The target was a DUF4258 domain-containing protein from Calditrichota, and the sequence used may be only one domain of it. The site lay on two of its helices and the adjoining loops. This account describes computed structures and binding changes, none of which was measured.

Target: MTHTTLSRHAQQRTGDRGISRVMIDAALAFGQKQRSDGSLYYIMTRRAVRDMLRVFQPDNPDRYRGLVVVCSPDKRTVITCFKNDNWTRKIRHKR

Starting design, a 75-residue minibinder: QPPVSEEEARKAFEELLKKDPKLAKSVAKFVVLQFDSNPSPEATLPINILGKDEVIARELAGYFREKAEELEALQ

Predicted structure:
């Protein structure tokens, strides 16, 4: 069982930031996984998007680049999501 | 080239699994996530392998759920 529920904050972000559930699910499936601060980060790097495009052709693939989806450690809840190409640098340097 | 039947969809996935197991794992997980998040699969199944046929998508949901679990066990 691998289904994932959106938290209230993540639901708000999909409405406010133009991030669709399809984009969130793509990050969970194709994103580079990284653990930070007790959470799981799924990051849509350039390579992740390139790999996705071999099997999935969305209308605007550039919107997927830089997407970060943050999950609870048990992978059952999406806590939040956002877009930031610089986030991978910040994650690596977080205390 | 989207498949036109459940058998063709399974065959396409098995060929992908031979060529690129990591990507096949991602495909299986993506399909499962899409079915779990949307009760109308014909509206949310943009994956080239499965096509847009809702009957094929529903028949394959169990298959891809099983494959996603298998591939997690292999890494």

At the start, the binder's second helix lay against the target's Arg21–Phe30 stretch and reached its Asp51–Phe56 stretch. Binder Asp20 formed a salt bridge with target Arg54, and Asn48, on the binder's first strand, made a backbone hydrogen bond with target Val55. All replacements were made in the binder, and each mutant was built from and compared with the best design so far.

## Mutant 1: positions 36 and 37

The replacements p.Asp36Tyr/p.Ser37Tyr yielded a predicted binder equivalent to the starting design. On the second helix, Ser37 had touched target Arg21 and hydrogen-bonded to Asp25, whereas Tyr37 lay against and hydrogen-bonded to target Met1 and His3. Tyr36 lost the aspartate's faint contacts. The exchange of partners apparently broke even, and the pair was not kept.

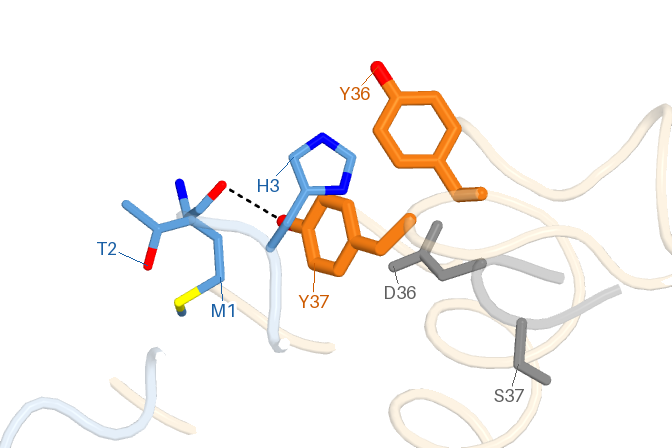
p.Asp36Tyr/p.Ser37Tyr near target Met1, Thr2 and His3, with the old binder laid onto the new pose, old side chains gray, new ones orange and target residues blue. Here and below, any dashes link polar atoms that lie close in one sampled model; the text follows the consensus of the predictions, so the two can differ.

## Mutant 2: positions 53 and 68

Edited by p.Asp53Asn/p.Ala68Tyr, the binder was predicted to bind more strongly. Position 53, on the second strand, stayed clear of the target. On the third helix, Tyr68 reached target Thr2 where alanine had made no lasting contact, and binder Val32 also met Thr2. Covering the target's N-terminus may have helped, although neither replacement was tested alone. Both were carried forward.

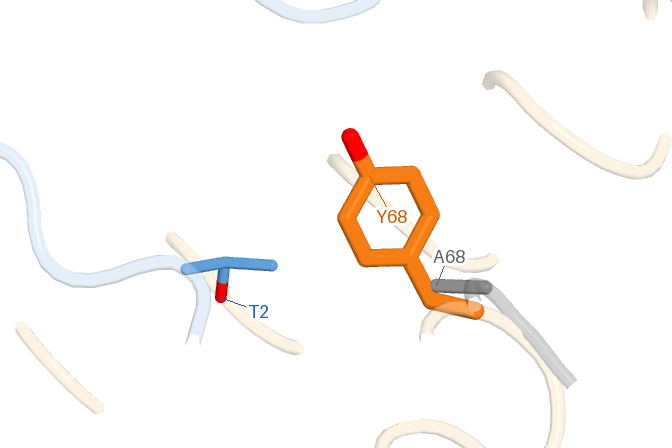
p.Ala68Tyr beside target Thr2.

## Mutant 3: position 34

For the p.Gln34Phe mutant, the predicted affinity improved. Gln34, on the second helix, had touched target Val22 and hydrogen-bonded to Asp25; phenylalanine kept only the Val22 contact. A nonpolar ring probably suited that valine well enough to outweigh both the lost bond and side-chain contacts lost along the binder's first strand. This became the best design so far.

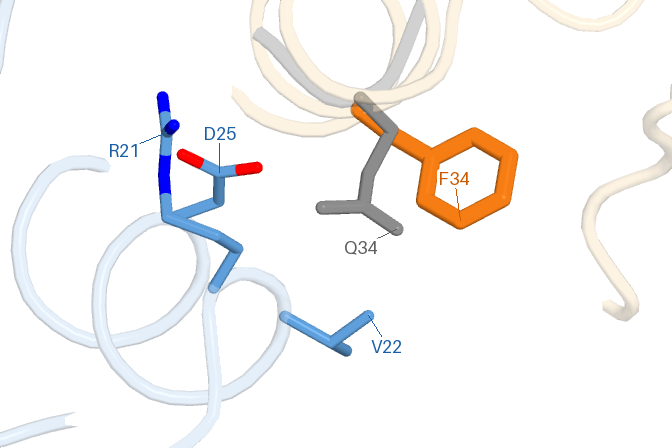
p.Gln34Phe with target Arg21, Val22 and Asp25.

## Mutant 4: position 69

Applying p.Glu69Lys yielded a binder with about the same computed affinity. Neither side chain at this third-helix position held a contact with the target, which may explain why reversing the charge mattered so little. Glu69 stayed.

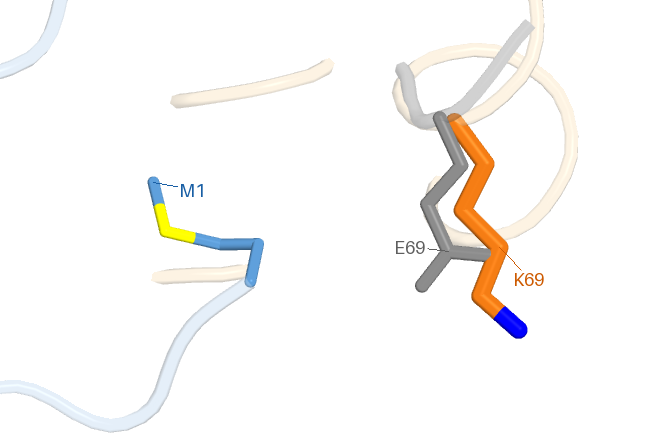
p.Glu69Lys near target Met1.

## Mutant 5: positions 29, 45 and 47

With p.Lys29Arg/p.Leu45Lys/p.Ile47Lys, the binder was expected to bind far less strongly. Arg29 preserved the lysine's contacts with target Leu28 and Ala29. The first-strand lysines, however, replaced nonpolar residues that had grazed target Phe56 and Val55, and Val55 lost its contact with binder Leu23 and its backbone bond to binder Asn48.

Charge beside this hydrophobic patch plausibly disturbed the strand, though no replacement was isolated. A new salt bridge from binder Glu72 to target Lys75 did not compensate, and the mutant was dropped.

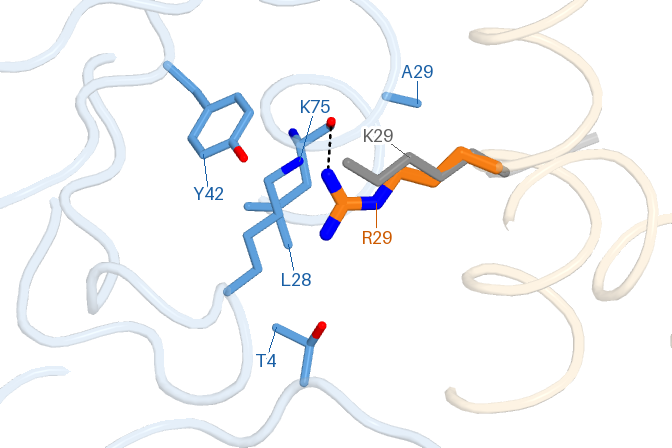
p.Lys29Arg with target residues including Leu28, Ala29 and Lys75.

## Mutant 6: position 26

For p.Ser26Pro, the modelled affinity held steady. Ser26, on the second helix, had hydrogen-bonded to the backbone of target Ala29 and rested against target Phe30. Proline kept only the latter contact, suggesting that the bond was dispensable. The replacement was not adopted.

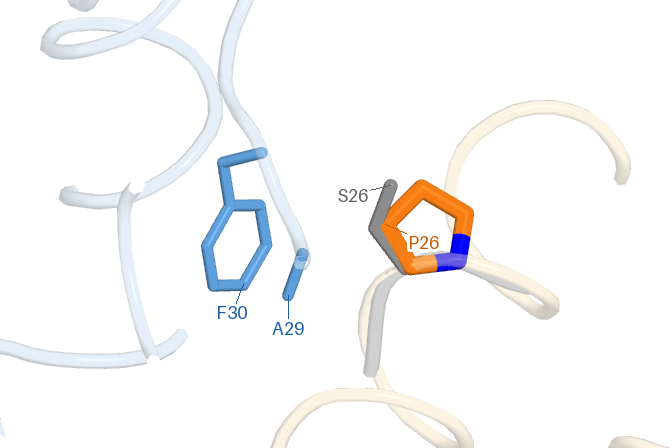
p.Ser26Pro beside target Ala29 and Phe30.

## Mutant 7: position 37

The replacement p.Ser37Asn yielded a predicted equal of the best design so far. Asparagine lost the serine's hydrogen bond to target Arg21 but still touched that residue and bonded to Asp25. One small polar side chain seemed to serve much like another, and serine remained.

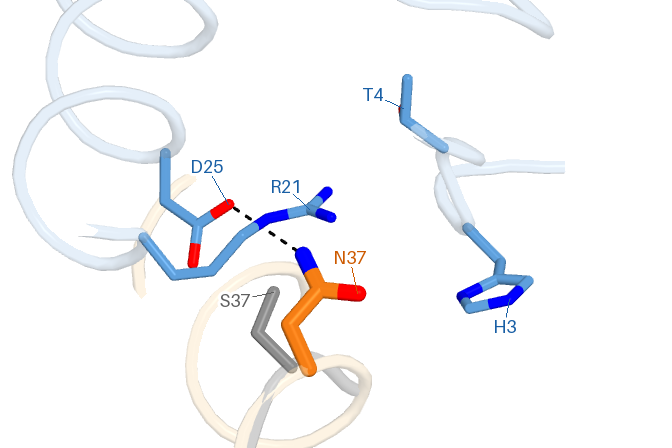
p.Ser37Asn with target His3, Thr4, Arg21 and Asp25.

## Mutant 8: position 27

Edited by p.Val27Ile, the binder was predicted to bind about as strongly. Both branched, nonpolar side chains leaned on target Val55 from the second helix. Binder Asn48 gained contact with Val55, while binder Leu23 lost target Asp51. The extra carbon brought no evident benefit, so valine stayed.

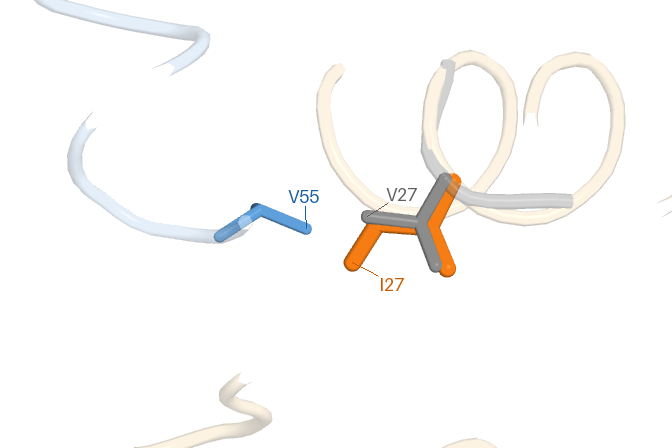
p.Val27Ile beside target Val55.

## Mutant 9: positions 26 and 36

For p.Ser26Lys/p.Asp36Glu, the computed affinity was essentially unchanged. Lys26 lay along target Ala29 and Phe30 without the serine's hydrogen bond. Glu36 brushed target Met1 through Thr4, where aspartate had brushed only His3, and binder Val32 and Leu33 reached Met1. These additions evidently counted for little overall, and the pair was set aside.

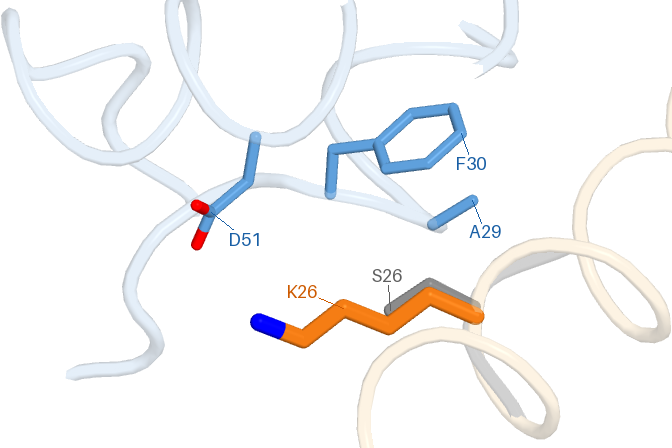
p.Ser26Lys with target Ala29, Phe30 and Asp51.

## Mutant 10: position 26

Applied to the binder, p.Ser26Arg yielded equivalent predicted binding. Arginine extended the serine's hydrogen bonding from the backbone of target Ala29 to those of Phe30 and Gly31. Such surface bonds compete with water, which may be why they brought no advantage. It was not retained.

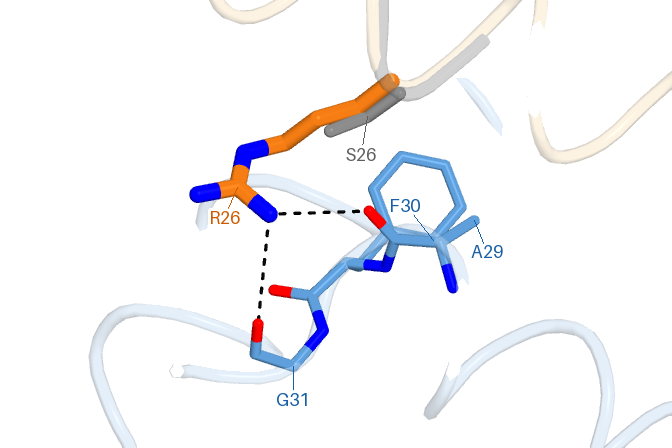
p.Ser26Arg with target Ala29, Phe30 and Gly31.

## Mutant 11: position 33

With p.Leu33His, the binder was expected to bind about as well as before. Histidine kept this second-helix leucine's contacts with target Asp25 and Leu28 and added Met1, while binder Ser37 lost its bond to target Arg21. A compact, mostly uncharged ring could apparently stand in for leucine, but Leu33 stayed.

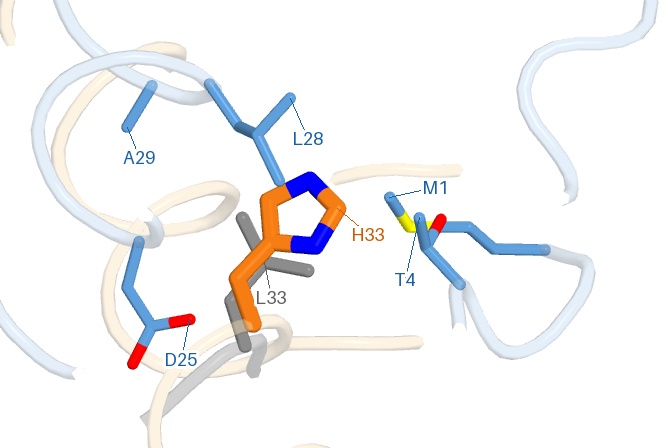
p.Leu33His with target residues including Met1, Asp25 and Leu28.

## Mutant 12: positions 20 and 30

For p.Asp20Trp/p.Phe30Ile, the predicted affinity stayed level. In the loop, Trp20 exchanged the salt bridge with target Arg54 for contact through its ring. At the center of the interface, Ile30 lost target Val22 and Ala29 but still met target Asp25, Ala26, Phe30 and Phe56. A smaller hydrophobic residue seemed adequate, unless the tryptophan masked a cost. Neither was kept.

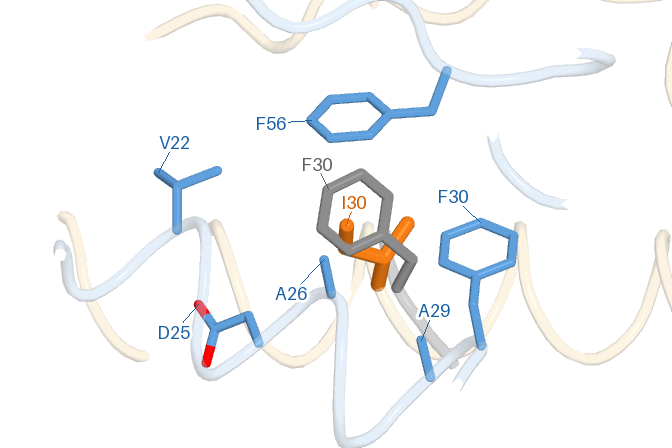
p.Phe30Ile among target Val22, Asp25, Ala26, Ala29, Phe30 and Phe56.

## Mutant 13: position 34

The replacement p.Phe34Gly yielded a far looser binder in the prediction. Glycine gave up the ring's contact with target Val22 and only grazed Asp25, and binder Ser37 lost its bond to target Arg21. Uncovering Val22 was a likely cause, and glycine also tends to destabilize helices. Phe34 was retained.

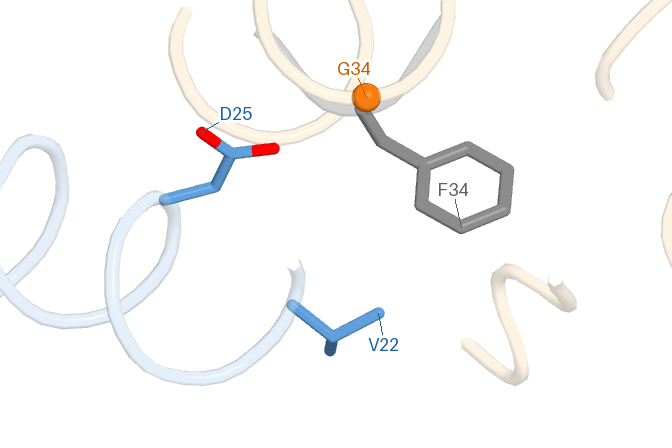
p.Phe34Gly with target Val22 and Asp25.

## Mutant 14: positions 48 and 68

Edited by p.Asn48Gln/p.Tyr68Trp, the binder was computed to bind about as strongly. Gln48 shifted its side-chain contact from target Gln57 to Val55 and preserved the backbone bond, which needs no particular side chain. Tyr68 had been only skimming target Met1, so little seemed lost when Trp68 made no lasting contact. The pair was not adopted.

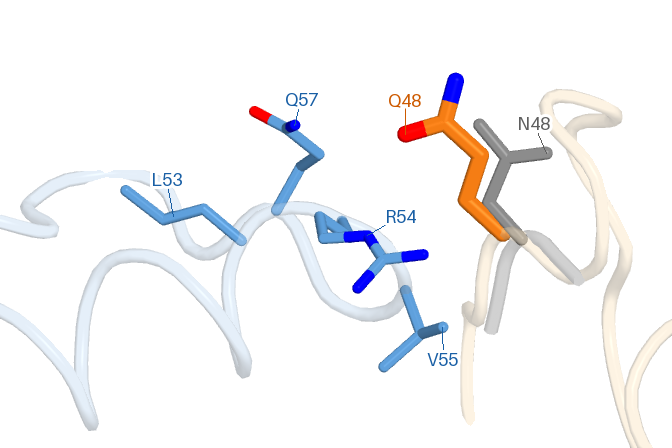
p.Asn48Gln with target Leu53, Arg54, Val55 and Gln57.

## Mutant 15: positions 30, 65 and 69

For p.Phe30Asn/p.Arg65Tyr/p.Glu69Val, the predicted affinity declined sharply. The mutant could not be placed reliably on the target, so its contacts were unknown. Binder Phe30 had sat among target Val22, Ala26, Ala29, Phe30 and Phe56, while Arg65 and Glu69, on the third helix, had contributed little contact. A polar amide in that hydrophobic patch was the likeliest cause, though it was not tested alone. The mutant was discarded.

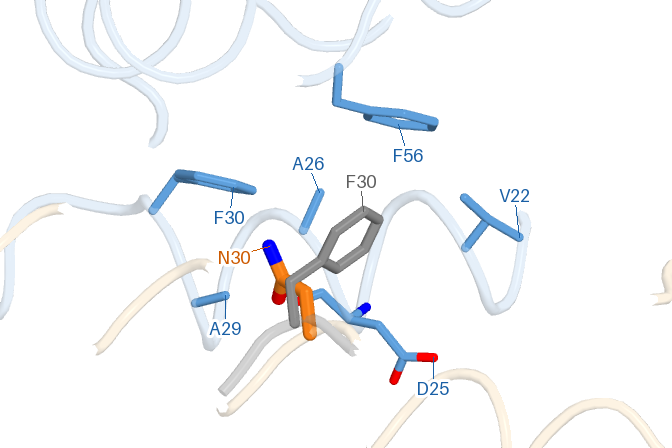
p.Phe30Asn among target Val22, Asp25, Ala26, Ala29, Phe30 and Phe56, with the mutant laid onto the earlier design's pose.

## Mutant 16: position 33

Applying p.Leu33Arg yielded a much weaker predicted binder, with no trustworthy bound arrangement. Leucine had rested against target Asp25 and Leu28. Since histidine had been tolerated, arginine's length and permanent charge probably suited this spot poorly, despite the nearby aspartate. Leucine stayed.

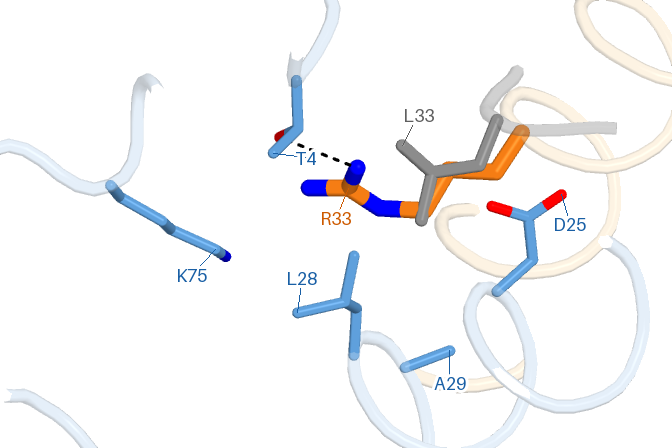
p.Leu33Arg with target residues including Thr4, Asp25 and Leu28.

## Mutant 17: position 26

With p.Ser26Glu, the binder was expected to bind about as strongly. Glutamate lost the backbone hydrogen bond but lay against target Ala29 and Phe30. Tolerance of either charge, and of proline, suggested an undemanding position at the rim of the interface. Ser26 remained.

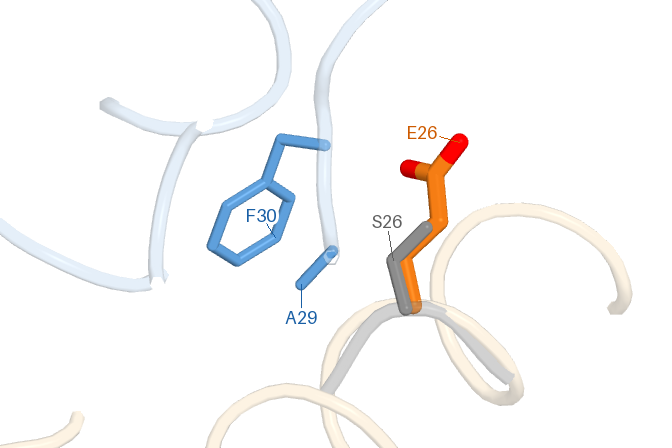
p.Ser26Glu beside target Ala29 and Phe30.

## Mutant 18: positions 36, 68 and 69

For p.Asp36Glu/p.Tyr68Pro/p.Glu69Tyr, the modelled affinity declined. Glu36 again only brushed the target's N-terminus, Pro68 lost the tyrosine's light touch on target Met1, and Tyr69 found no partner. Binder Lys29 also lost its hold on target Leu28. Proline may have distorted the third helix, but the replacements were not separated, and none was kept.

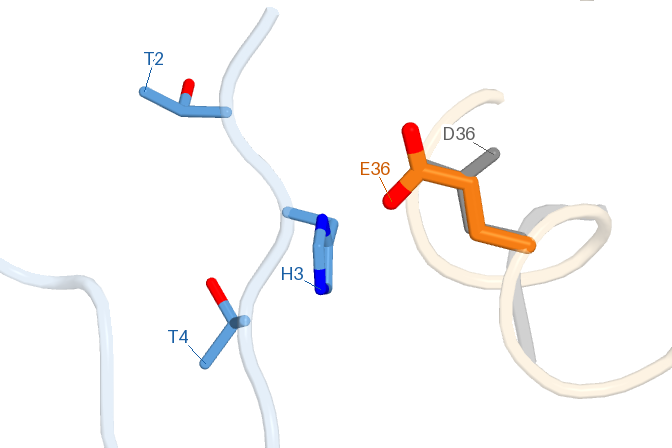
p.Asp36Glu near target Thr2, His3 and Thr4.

## Mutant 19: positions 37, 54 and 63

The replacements p.Ser37Leu/p.Glu54His/p.Tyr63Leu yielded a tighter predicted binder. Position 54, on the second strand, and position 63, on the third helix, stayed away from the target. Leu37 traded the serine's polar side-chain bonds for contact with target Thr4, Thr5, Leu6, Ile24 and Asp25, and made a backbone hydrogen bond with Arg21.

Binder Leu33 and Asp36 also engaged target Thr4, although Leu23 and Leu33 lost some earlier contacts. Leucine may have filled a nonpolar niche that tyrosine and asparagine had not reached, but its share of the gain was not isolated. All three replacements were kept.

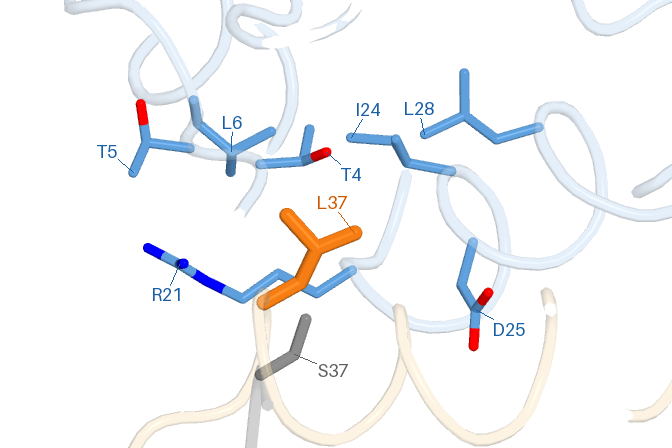
p.Ser37Leu with target residues including Thr4, Thr5, Leu6, Arg21, Ile24 and Asp25.

## The resulting design

Mutant 19 was the best overall, carrying p.Gln34Phe/p.Ser37Leu/p.Asp53Asn/p.Glu54His/p.Tyr63Leu/p.Ala68Tyr. It was predicted to bind far better than the starting design, with a confidently modelled interface in which binder Arg65, Tyr68 and Glu69 also met target Met1.

Final design: QPPVSEEEARKAFEELLKKDPKLAKSVAKFVVLFFDLNPSPEATLPINILGKNHVIARELAGLFREKYEELEALQ

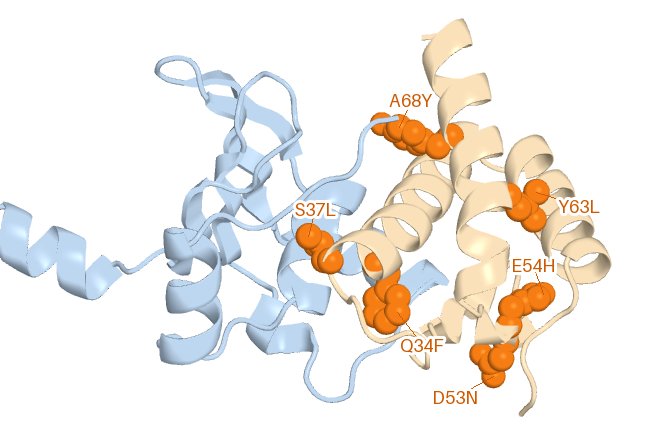
The whole final complex, with the target pale blue, the binder pale orange and side chains that differ from the start as orange spheres.

## What the target wanted from a binder

The predictions favored a hydrophobic face along the binder's second helix: phenylalanine or perhaps isoleucine at 30, phenylalanine at 34 against target Val22, and leucine or histidine at 33 against target Leu28. Leucine at 37, toward target Leu6 and Ile24, and tyrosine at 68, by the target's N-terminus, were favored only in combination with other replacements. Around target Val55 and Phe56, the favored designs kept nonpolar residues at 23, 27, 45 and 47 and the backbone bond from 48. Position 26 accepted varied side chains, and extra hydrogen bonds there brought no predicted gain.

The clearest things to avoid were glycine at 34 and arginine at 33. Asparagine at 30, lysines at 45 and 47, and proline at 68 were also suspect, although each appeared only alongside other replacements.